# An antibody Fv against a putative Xre family DNA binding protein from Gordonia

The target sequence: MIDYDTREAAFRAEMTADERAESDARTKNIELQGHLAQVTYDARTRAGLTLADLAERIGEPVDFVEDIEDSGVTPTIELLDRIARACGERLTFTFTAA

The starting Fv, numbered sequentially along each chain: VH: EVKLEESGGGLVQPGGSMKLSCVASGFSSGRYLMNWVRQSPEKGLEWVAEIGFFFPDVVTYYAESVKGRFTISSDKSKRSVYLQMNNLRAEDTGIYFCSLSTKDSDYWGQGTLVTVSS VL: QAVVTQESALTTSPGETVTLTCRSSTGALGEYTSFNWVQEKPDHLFTGLIGGTTNRLPGVPARFSGSLIGDKAALTITGAQTDDEAIYFCALTLATSTVFGGGTKLTVL

Predicted structure:
């Protein structure tokens, strides 16, 4: 196996303190961001849409949709609802026991 | 469940070119590495190339034996990673695996065979 | 560049403790290095075991442990089982590259 932590530490050592702080702030919710990225990707591909198609339908820049699917942001519930509707789906969610 | 599927292998003559693909499914993305590793009877396992997704940054690394001939790239809109192989040599023959590594996990595909022969 | 050396083959019996070793030709290692372990079973079924030299991945049985003894990395299987029969590869992860060993064929009989 190739060790993620070793490589990530080497890359992180190339950053300035400000770059590290920005990276940490943007990724503090990376697990949730990754899940929502995958939900968005699956809905878009089920609907047969390109990134540009989805961006047009929800009224957002293509780069922003790209960031959503790259785990770069946490979409609002309102934005997720717009994504679902653009893909011909309906937003629902529940809390489940951990 | 995470699944990796390699494709694009086959028979090619020395000096030829070939492009491999790896599609990841069922993976909740964030920060991870994807690697190409090849296996042959003569050399065992050999690391070939890596693309690291360290949001917002993307970094690439290559084994010295392939540097300048191979290019790793991605299309995240297709959850895909590619290996473009140029100026192929007999010693590039092997089964090419993609792997995906996170802080807590390590996944491997089933491999795609590349044969470089006259 | 670095060469990673492993035993070609080892034989053990169920219930015994066996240690596989891995050494880099460059000896002492700099910052941002680790020895890692992966298991191969037929047909090309790879399973990561140890990252960061000592860190067992989640879901890997507790009988597997990684350590550094002097200049060698070690994979120890405490209480080997018959389904541990496999090829074990050591990988040296460096800052910008990775080097695999030749693999150790472990027979459990």
């Amino acid at each position: 196996m190739i060790d993620y932590d070793t490589r990530e530490a080497a890359f992180r050592a190339e950053m300035t303190a400000d770059e590290r702080a920005e990276s940490d702030a943007r990724t503090k919710n990376i697990e949730l961001q990754g899940h929502l990225a995958q939900v968005t990707y699956d809905a878009r591909t089920r609907a047969g849409l390109t990134l540009a198609d989805l961006a047009e339908r929800i009224g957002e820049p293509v780069d922003f949709v790209e960031d959503i699917e790259d785990s770069g942001v946490t979409p609002t519930i309102e934005l997720l609802d717009r994504i679902a509707r653009a893909c011909g789906e309906r937003l629902t969610f529940t809390f489940t026991a951990a | 469940e995470v699944k990796l599927e390699e494709s694009g292998g086959g028979l090619v003559q020395p000096g030829g070119s070939m492009k491999l693909s790896c599609v990841a499914s069922g993976f909740s993305s964030g920060r991870y590495l994807m690697n190409w590793v090849r296996q042959s009877p003569e050399k065992g396992l050999e690391w070939v190339a890596e693309i690291g997704f360290f949001f917002p940054d993307v970094v690439t690394y290559y084994a010295e034996s392939v540097k300048g001939r191979f290019t790793i790239s991605s299309d995240k809109s297709k959850r895909s990673v590619y290996l473009q192989m140029n100026n192929l040599r007999a010693e590039d023959t092997g089964i090419y695996f993609c792997s995906l590594s996170t802080k807590d996990s390590d996944y491997w595909g089933q491999g795609t065979l590349v044969t470089v022969s006259s | 560049q670095a060469v990673v050396t492993q035993e070609s083959a080892l034989t053990t019996s169920p219930g015994e403790t066996v240690t596989l070793t891995c050494r880099s030709s460059t000896g002492a290692l700099g910052e941002y290095t680790s020895f890692n372990w992966v298991q191969e079973k037929p047909d090309h079924l790879f399973t990561g075991l140890i990252g960061g030299t000592t860190n067992r991945l989640p879901g890997v049985p507790a009988r597997f442990s990684g350590s550094l003894i002097g200049d060698k990395a070690a994979l120890t299987i405490t209480g080997a089982q018959t389904d541990d029969e496999a090829i074990y590869f050591c990988a040296l992860t460096l800052a910008t590259s990775t080097v695999f060993g030749g693999g150790t064929k472990l027979t459990v009989l």

All structures and binding outcomes here are computed predictions, and none has been measured experimentally.

## CDR-H1, CDR-H3 and the light-chain loops

Round 1 pairs heavy-chain S28->Y with heavy-chain S101->P, and the prediction places the variant level with the starting design, which remains the current lead. In CDR-H1, the serine only grazes the target's G34 and H35, whereas tyrosine rests against H35 and Q38. In CDR-H3, proline trades a hydrogen bond to the backbone of target I2 for packing against that residue. Gains and losses may cancel.

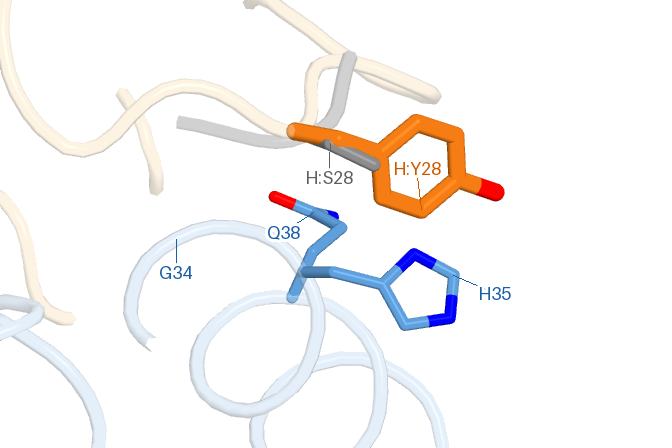
Heavy-chain S28->Y beside target G34, H35 and Q38, with the old side chain gray, the new one orange and target residues blue. In every panel, a dashed line is a polar contact in that particular model; the text follows the consensus of the predictions, so the two can differ.

Following light-chain S34->N and S97->A in round 2, the Fv is expected to bind as tightly as before. Asparagine preserves the hydrogen bond to target T6, and position 97 meets target R7 through a backbone hydrogen bond that alanine also makes. Light-chain T93 loses its bond to the backbone of target D3, and neither substitution is kept.

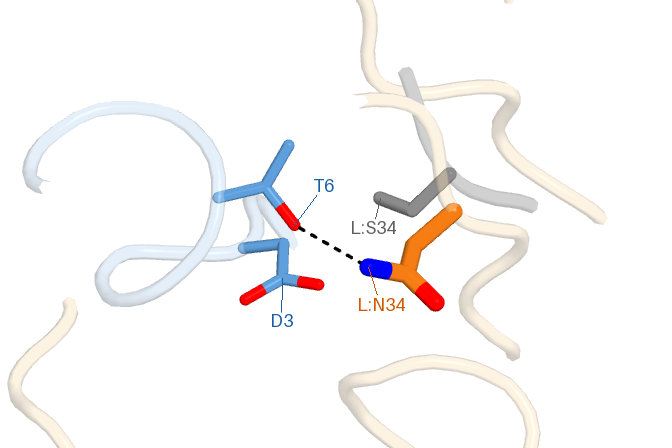
Light-chain S34->N with target D3 and T6.

With heavy-chain R31->K and light-chain T33->S in round 3, predicted binding comes out about equal, so the lead stands. Lysine retains the salt bridge to target E8 and the packing on Y4, while exchanging a hydrogen bond to S23 for contact with T27. Light-chain position 33 only brushes target T6 with either side chain.

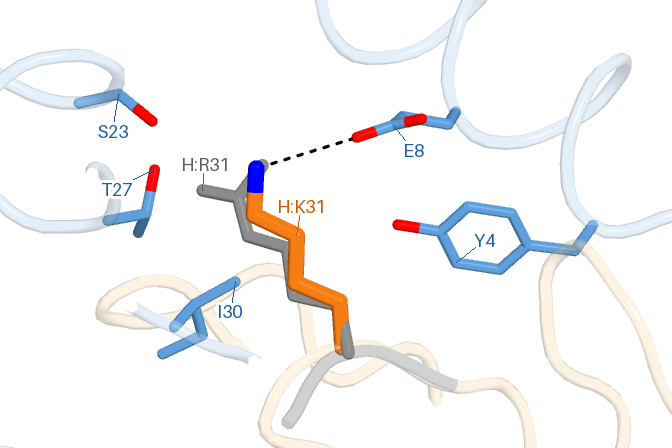
Heavy-chain R31->K among target Y4, E8, S23, T27 and I30.

Round 4 examines light-chain G52->Y in CDR-L2, and the computed result is parity with the current lead. The backbone hydrogen bond to target D3 survives, and the ring now lies against that aspartate. There is apparently room for bulk here but little reward, and glycine stays.

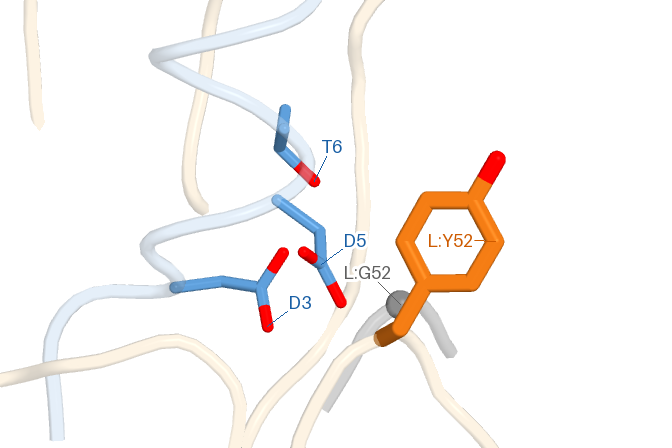
Light-chain G52->Y near target D3, D5 and T6.

## Around the target's N-terminus and R7

In round 5, heavy-chain L33->F seems, in the model, to help binding. Leucine in this CDR-H1 position contacts the target's Y4 and R7, and phenylalanine keeps both while reaching I2. A broad, flat ring plausibly fits better between a tyrosine and an arginine. Nearby contacts shift too: heavy-chain W108 picks up target M1, while heavy-chain N35 and S101 let go of target I2. This variant becomes the current lead.

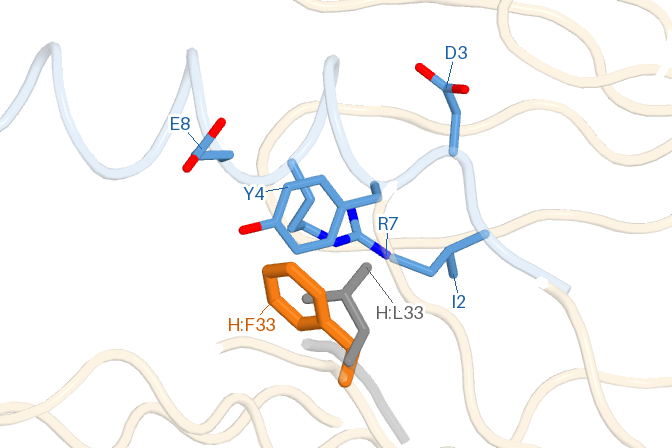
Heavy-chain L33->F with target I2, Y4, R7 and E8.

Round 6 makes light-chain L94->A, which the calculation ranks alongside the current lead. This CDR-L3 residue holds target R7 by a backbone hydrogen bond both before and after, which probably explains why trimming the side chain goes unnoticed. Leucine is retained.

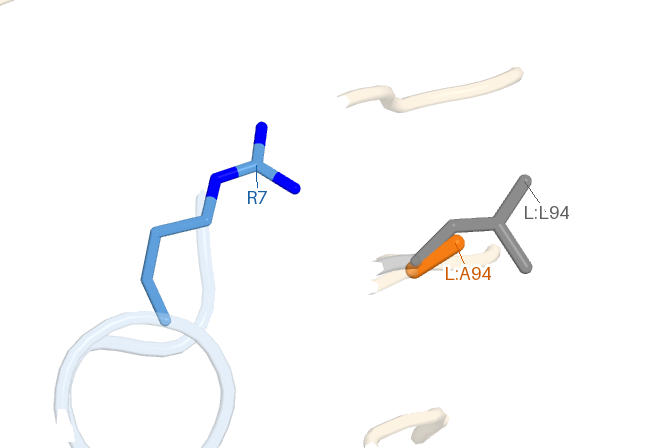
Light-chain L94->A beside target R7.

After light-chain A95->M in round 7, the Fv is predicted to bind just as tightly, and the lead is unchanged. Methionine keeps the backbone bond to target R7 and extends to A10 and E14. That may be offset by the packing lost between heavy-chain E50 and target R7, and between light-chain T93 and target D3.

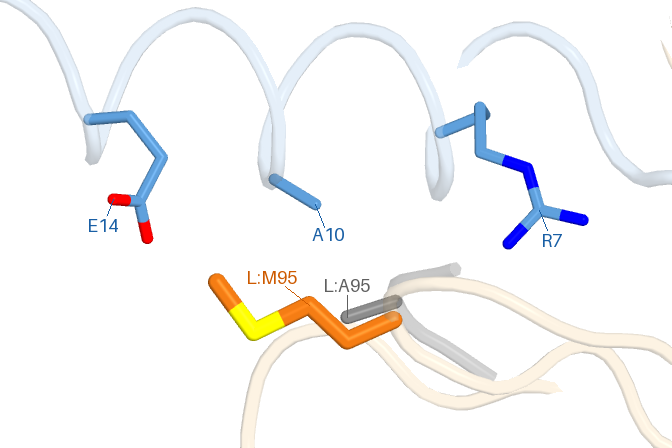
Light-chain A95->M with target R7, A10 and E14.

With light-chain Y32->F and T98->D in round 8, modelled binding roughly matches the current lead. Either ring in CDR-L1 covers the target's A9, A10 and A13. Aspartate in CDR-L3 still touches target I2 and turns the hydrogen bond with R7 into a salt bridge, but the pair brings no net benefit and is set aside.

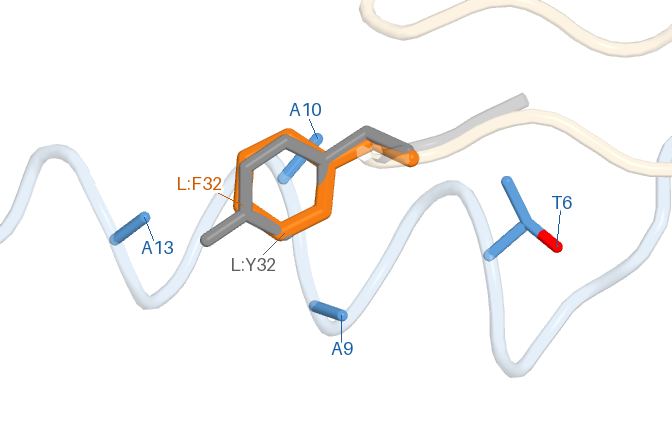
Light-chain Y32->F against target T6, A9, A10 and A13.

## CDR-H2 and CDR-L1 on the target's helices

Round 9 tests heavy-chain F54->Y together with light-chain T98->D, and the result is a predicted gain over the current lead. Phenylalanine in CDR-H2 lies against target Y4, E8 and F11. Tyrosine gives up Y4, adds R12 and hydrogen bonds to E8, as suits a ring with a polar tip among charged neighbours. The aspartate keeps target I2 but this time makes no bond to R7. Round 8 hints that the tyrosine matters more, though it is never tested alone. Both substitutions are carried forward.

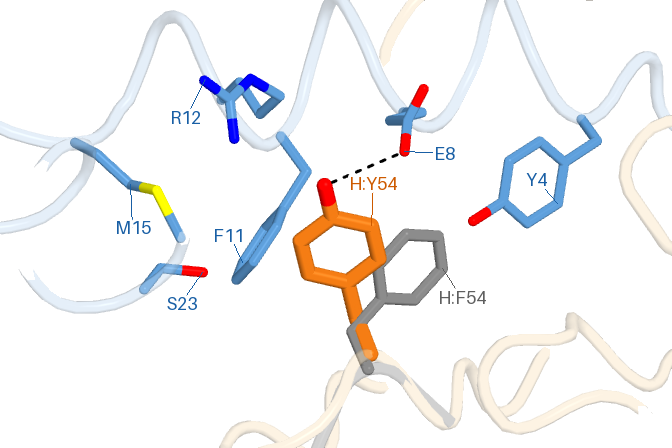
Heavy-chain F54->Y among target Y4, E8, F11, R12 and M15.

Round 10 takes light-chain Y32->F by itself, and it looks neutral for predicted binding. The same three target alanines, A9, A10 and A13, sit under the ring, so the hydroxyl appears dispensable on this nonpolar patch. The lead keeps its tyrosine.

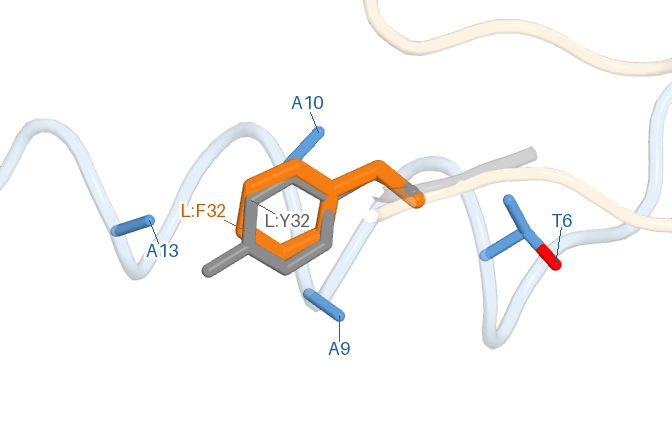
Light-chain Y32->F over target A9, A10 and A13.

Round 11 combines heavy-chain S29->R and F55->L, which the prediction puts far below the current lead. Position 29 only skims the target with either residue. Phenylalanine 55 spans target R26, I30 and G72, whereas leucine reaches only I30. Hydrogen bonds also vanish from heavy-chain Y54 to target E8 and from heavy-chain R79 to target Q38. The missing ring is a plausible cause, but the arginine could contribute, and both are dropped.

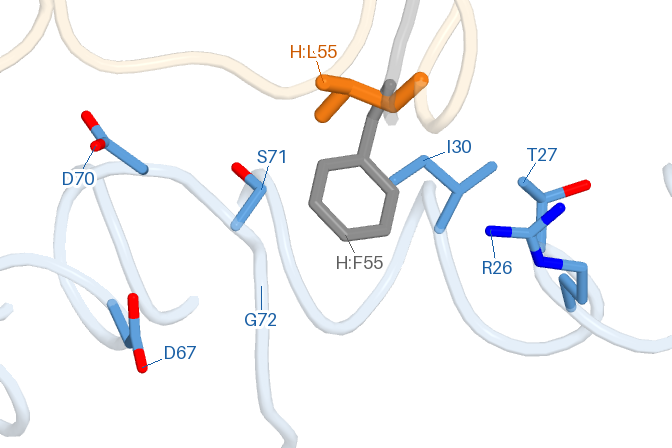
Heavy-chain F55->L with target R26, I30, D70 and G72.

## The CDR3 loops and CDR-H1

Following light-chain T96->Q in round 12, binding is expected to stay as tight as the current lead's. Threonine is at the edge of target R7, and the longer glutamine reaches E14 with a hydrogen bond. Such a peripheral bond may do little more than replace one to water, and the substitution is not adopted.

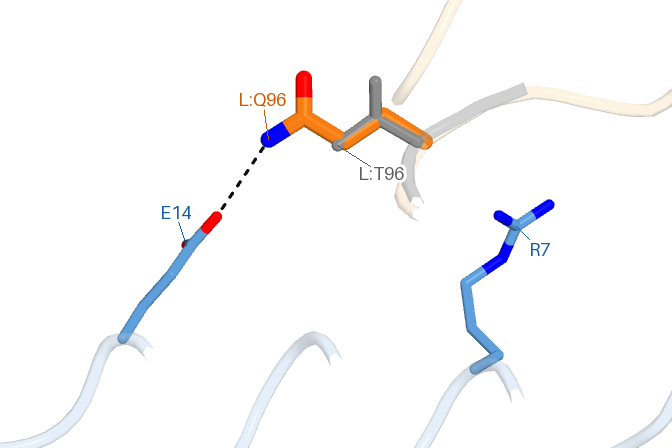
Light-chain T96->Q with target R7 and E14.

With light-chain L94->I in round 13, computed binding is about the same, leaving the lead as it is. Leucine, alanine and isoleucine all make the backbone hydrogen bond to target R7, supporting the view that the main chain does the work here.

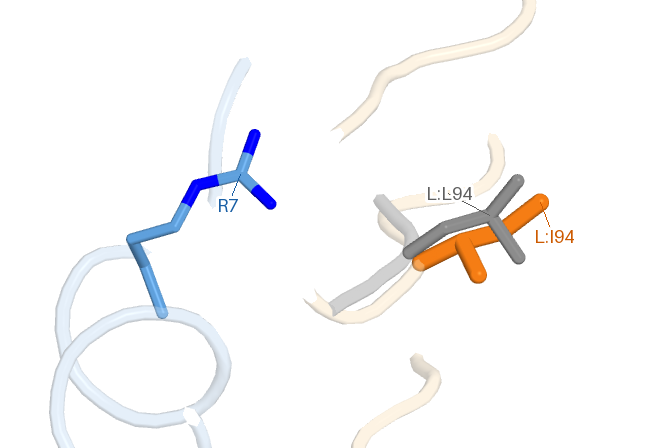
Light-chain L94->I next to target R7.

Round 14 examines heavy-chain R31->T with heavy-chain S101->F, and the outcome is a large predicted loss against the current lead. Arginine contacts target Y4, T27 and I30 and hydrogen bonds to S23, while the short threonine keeps only Y4. Phenylalanine replaces the hydrogen bond to the backbone of target I2 with packing on M1 and I2. Light-chain L57 loses target M1, and heavy-chain Y54 loses its bond to target E8. Lost reach at 31, crowding at 101, or both could be responsible, and neither substitution is kept.

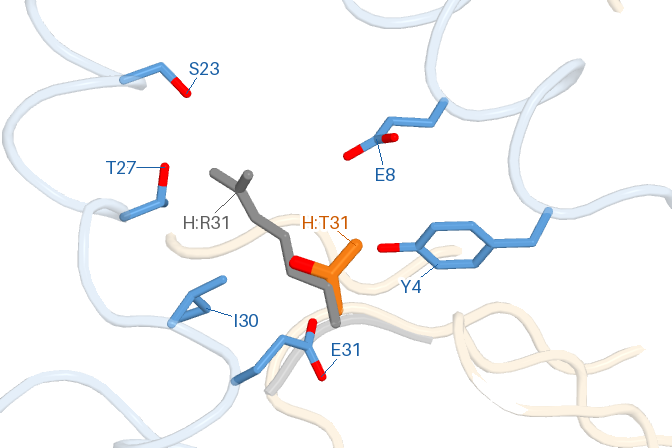
Heavy-chain R31->T among target Y4, E8, S23, T27 and I30.

## The CDR-H2 loop and the CDR-L3 edge

In round 15, heavy-chain F55->G with light-chain T96->N seems to hurt modelled binding, and the pair is discarded. Glycine gives up the ring's packing on target R26, I30 and G72, while light-chain position 96 remains barely in reach of target R7. The bond from heavy-chain Y54 to target E8 disappears again. The loss is smaller than in round 11, so side-chain size at 55 cannot be the whole story. Heavy-chain P56 picks up target G72, which may compensate in part.

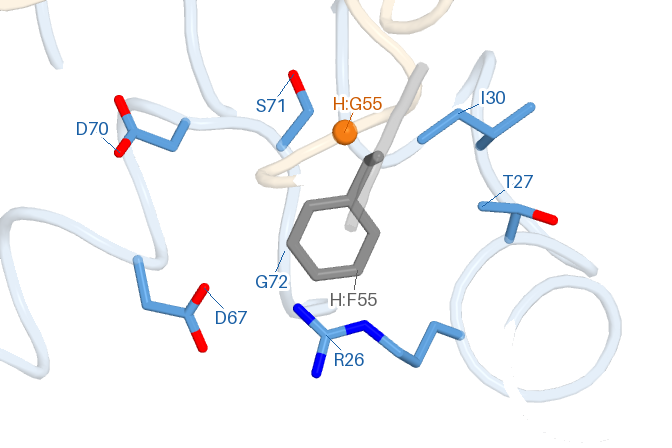
Heavy-chain F55->G with target R26, I30, D70, S71 and G72.

Round 16 makes heavy-chain D57->M, and the prediction places it above the current lead. Aspartate touches only target F11, while methionine lies against both F11 and E19. A flexible nonpolar chain probably suits the phenyl ring better, and it removes a negative charge near a glutamate. Heavy-chain F55 also gains a backbone hydrogen bond to target S23. The substitution is kept.

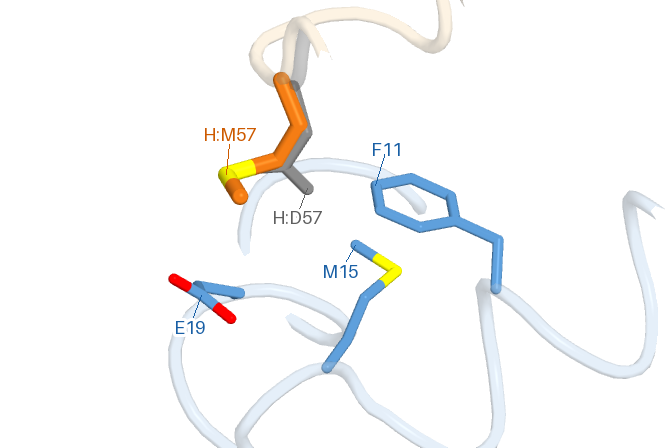
Heavy-chain D57->M beside target F11, M15 and E19.

## The whole complex

The best design carries heavy-chain L33->F, F54->Y and D57->M with light-chain T98->D. It is predicted to bind far better than the starting Fv, and its interface is modelled with confidence.

Its sequence: VH: EVKLEESGGGLVQPGGSMKLSCVASGFSSGRYFMNWVRQSPEKGLEWVAEIGFYFPMVVTYYAESVKGRFTISSDKSKRSVYLQMNNLRAEDTGIYFCSLSTKDSDYWGQGTLVTVSS VL: QAVVTQESALTTSPGETVTLTCRSSTGALGEYTSFNWVQEKPDHLFTGLIGGTTNRLPGVPARFSGSLIGDKAALTITGAQTDDEAIYFCALTLATSDVFGGGTKLTVL

Some contacts differ in this final model. Heavy-chain Y54 hydrogen bonds to target R12 rather than E8, heavy-chain F33 no longer reaches target I2, and light-chain D98 bonds to the backbone of target M1.

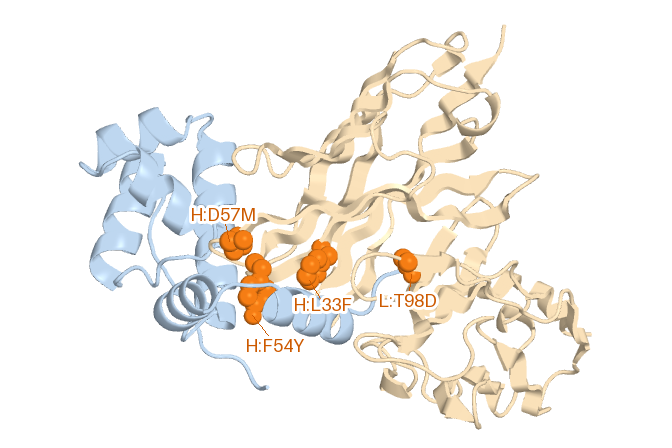
The final complex, with the target pale blue, the Fv pale orange and side chains that differ from the start as orange spheres.

## What this target wants from a binder

The predictions favor aromatic and nonpolar heavy-chain side chains along the target's first helix. The clearest cases are phenylalanine at 33, against target Y4 and R7, and methionine at 57, against target F11 and E19. Tyrosine at 54 fits among target E8, F11 and R12, though its predicted benefit comes jointly with light-chain D98.

They also favor keeping heavy-chain F55, which bridges target R26 and the region around G72, and a long basic residue at heavy-chain 31, near target E8. Smaller residues at 55, or threonine at 31 with a bulky ring at 101, are best avoided, although each of those predicted losses comes from a double substitution.

Salt bridges from heavy-chain E50, K76 and K103 to target R7, D70 and D5, respectively, appear in both the starting and final models, as does the contact of heavy-chain R79 with target Q38 and Y41, but none of these binder positions is varied. The light chain mainly supplies backbone hydrogen bonds to target D3 and R7 and a ring over the alanine patch. It tolerates a range of side chains, and extra contacts at its edges bring no predicted gain.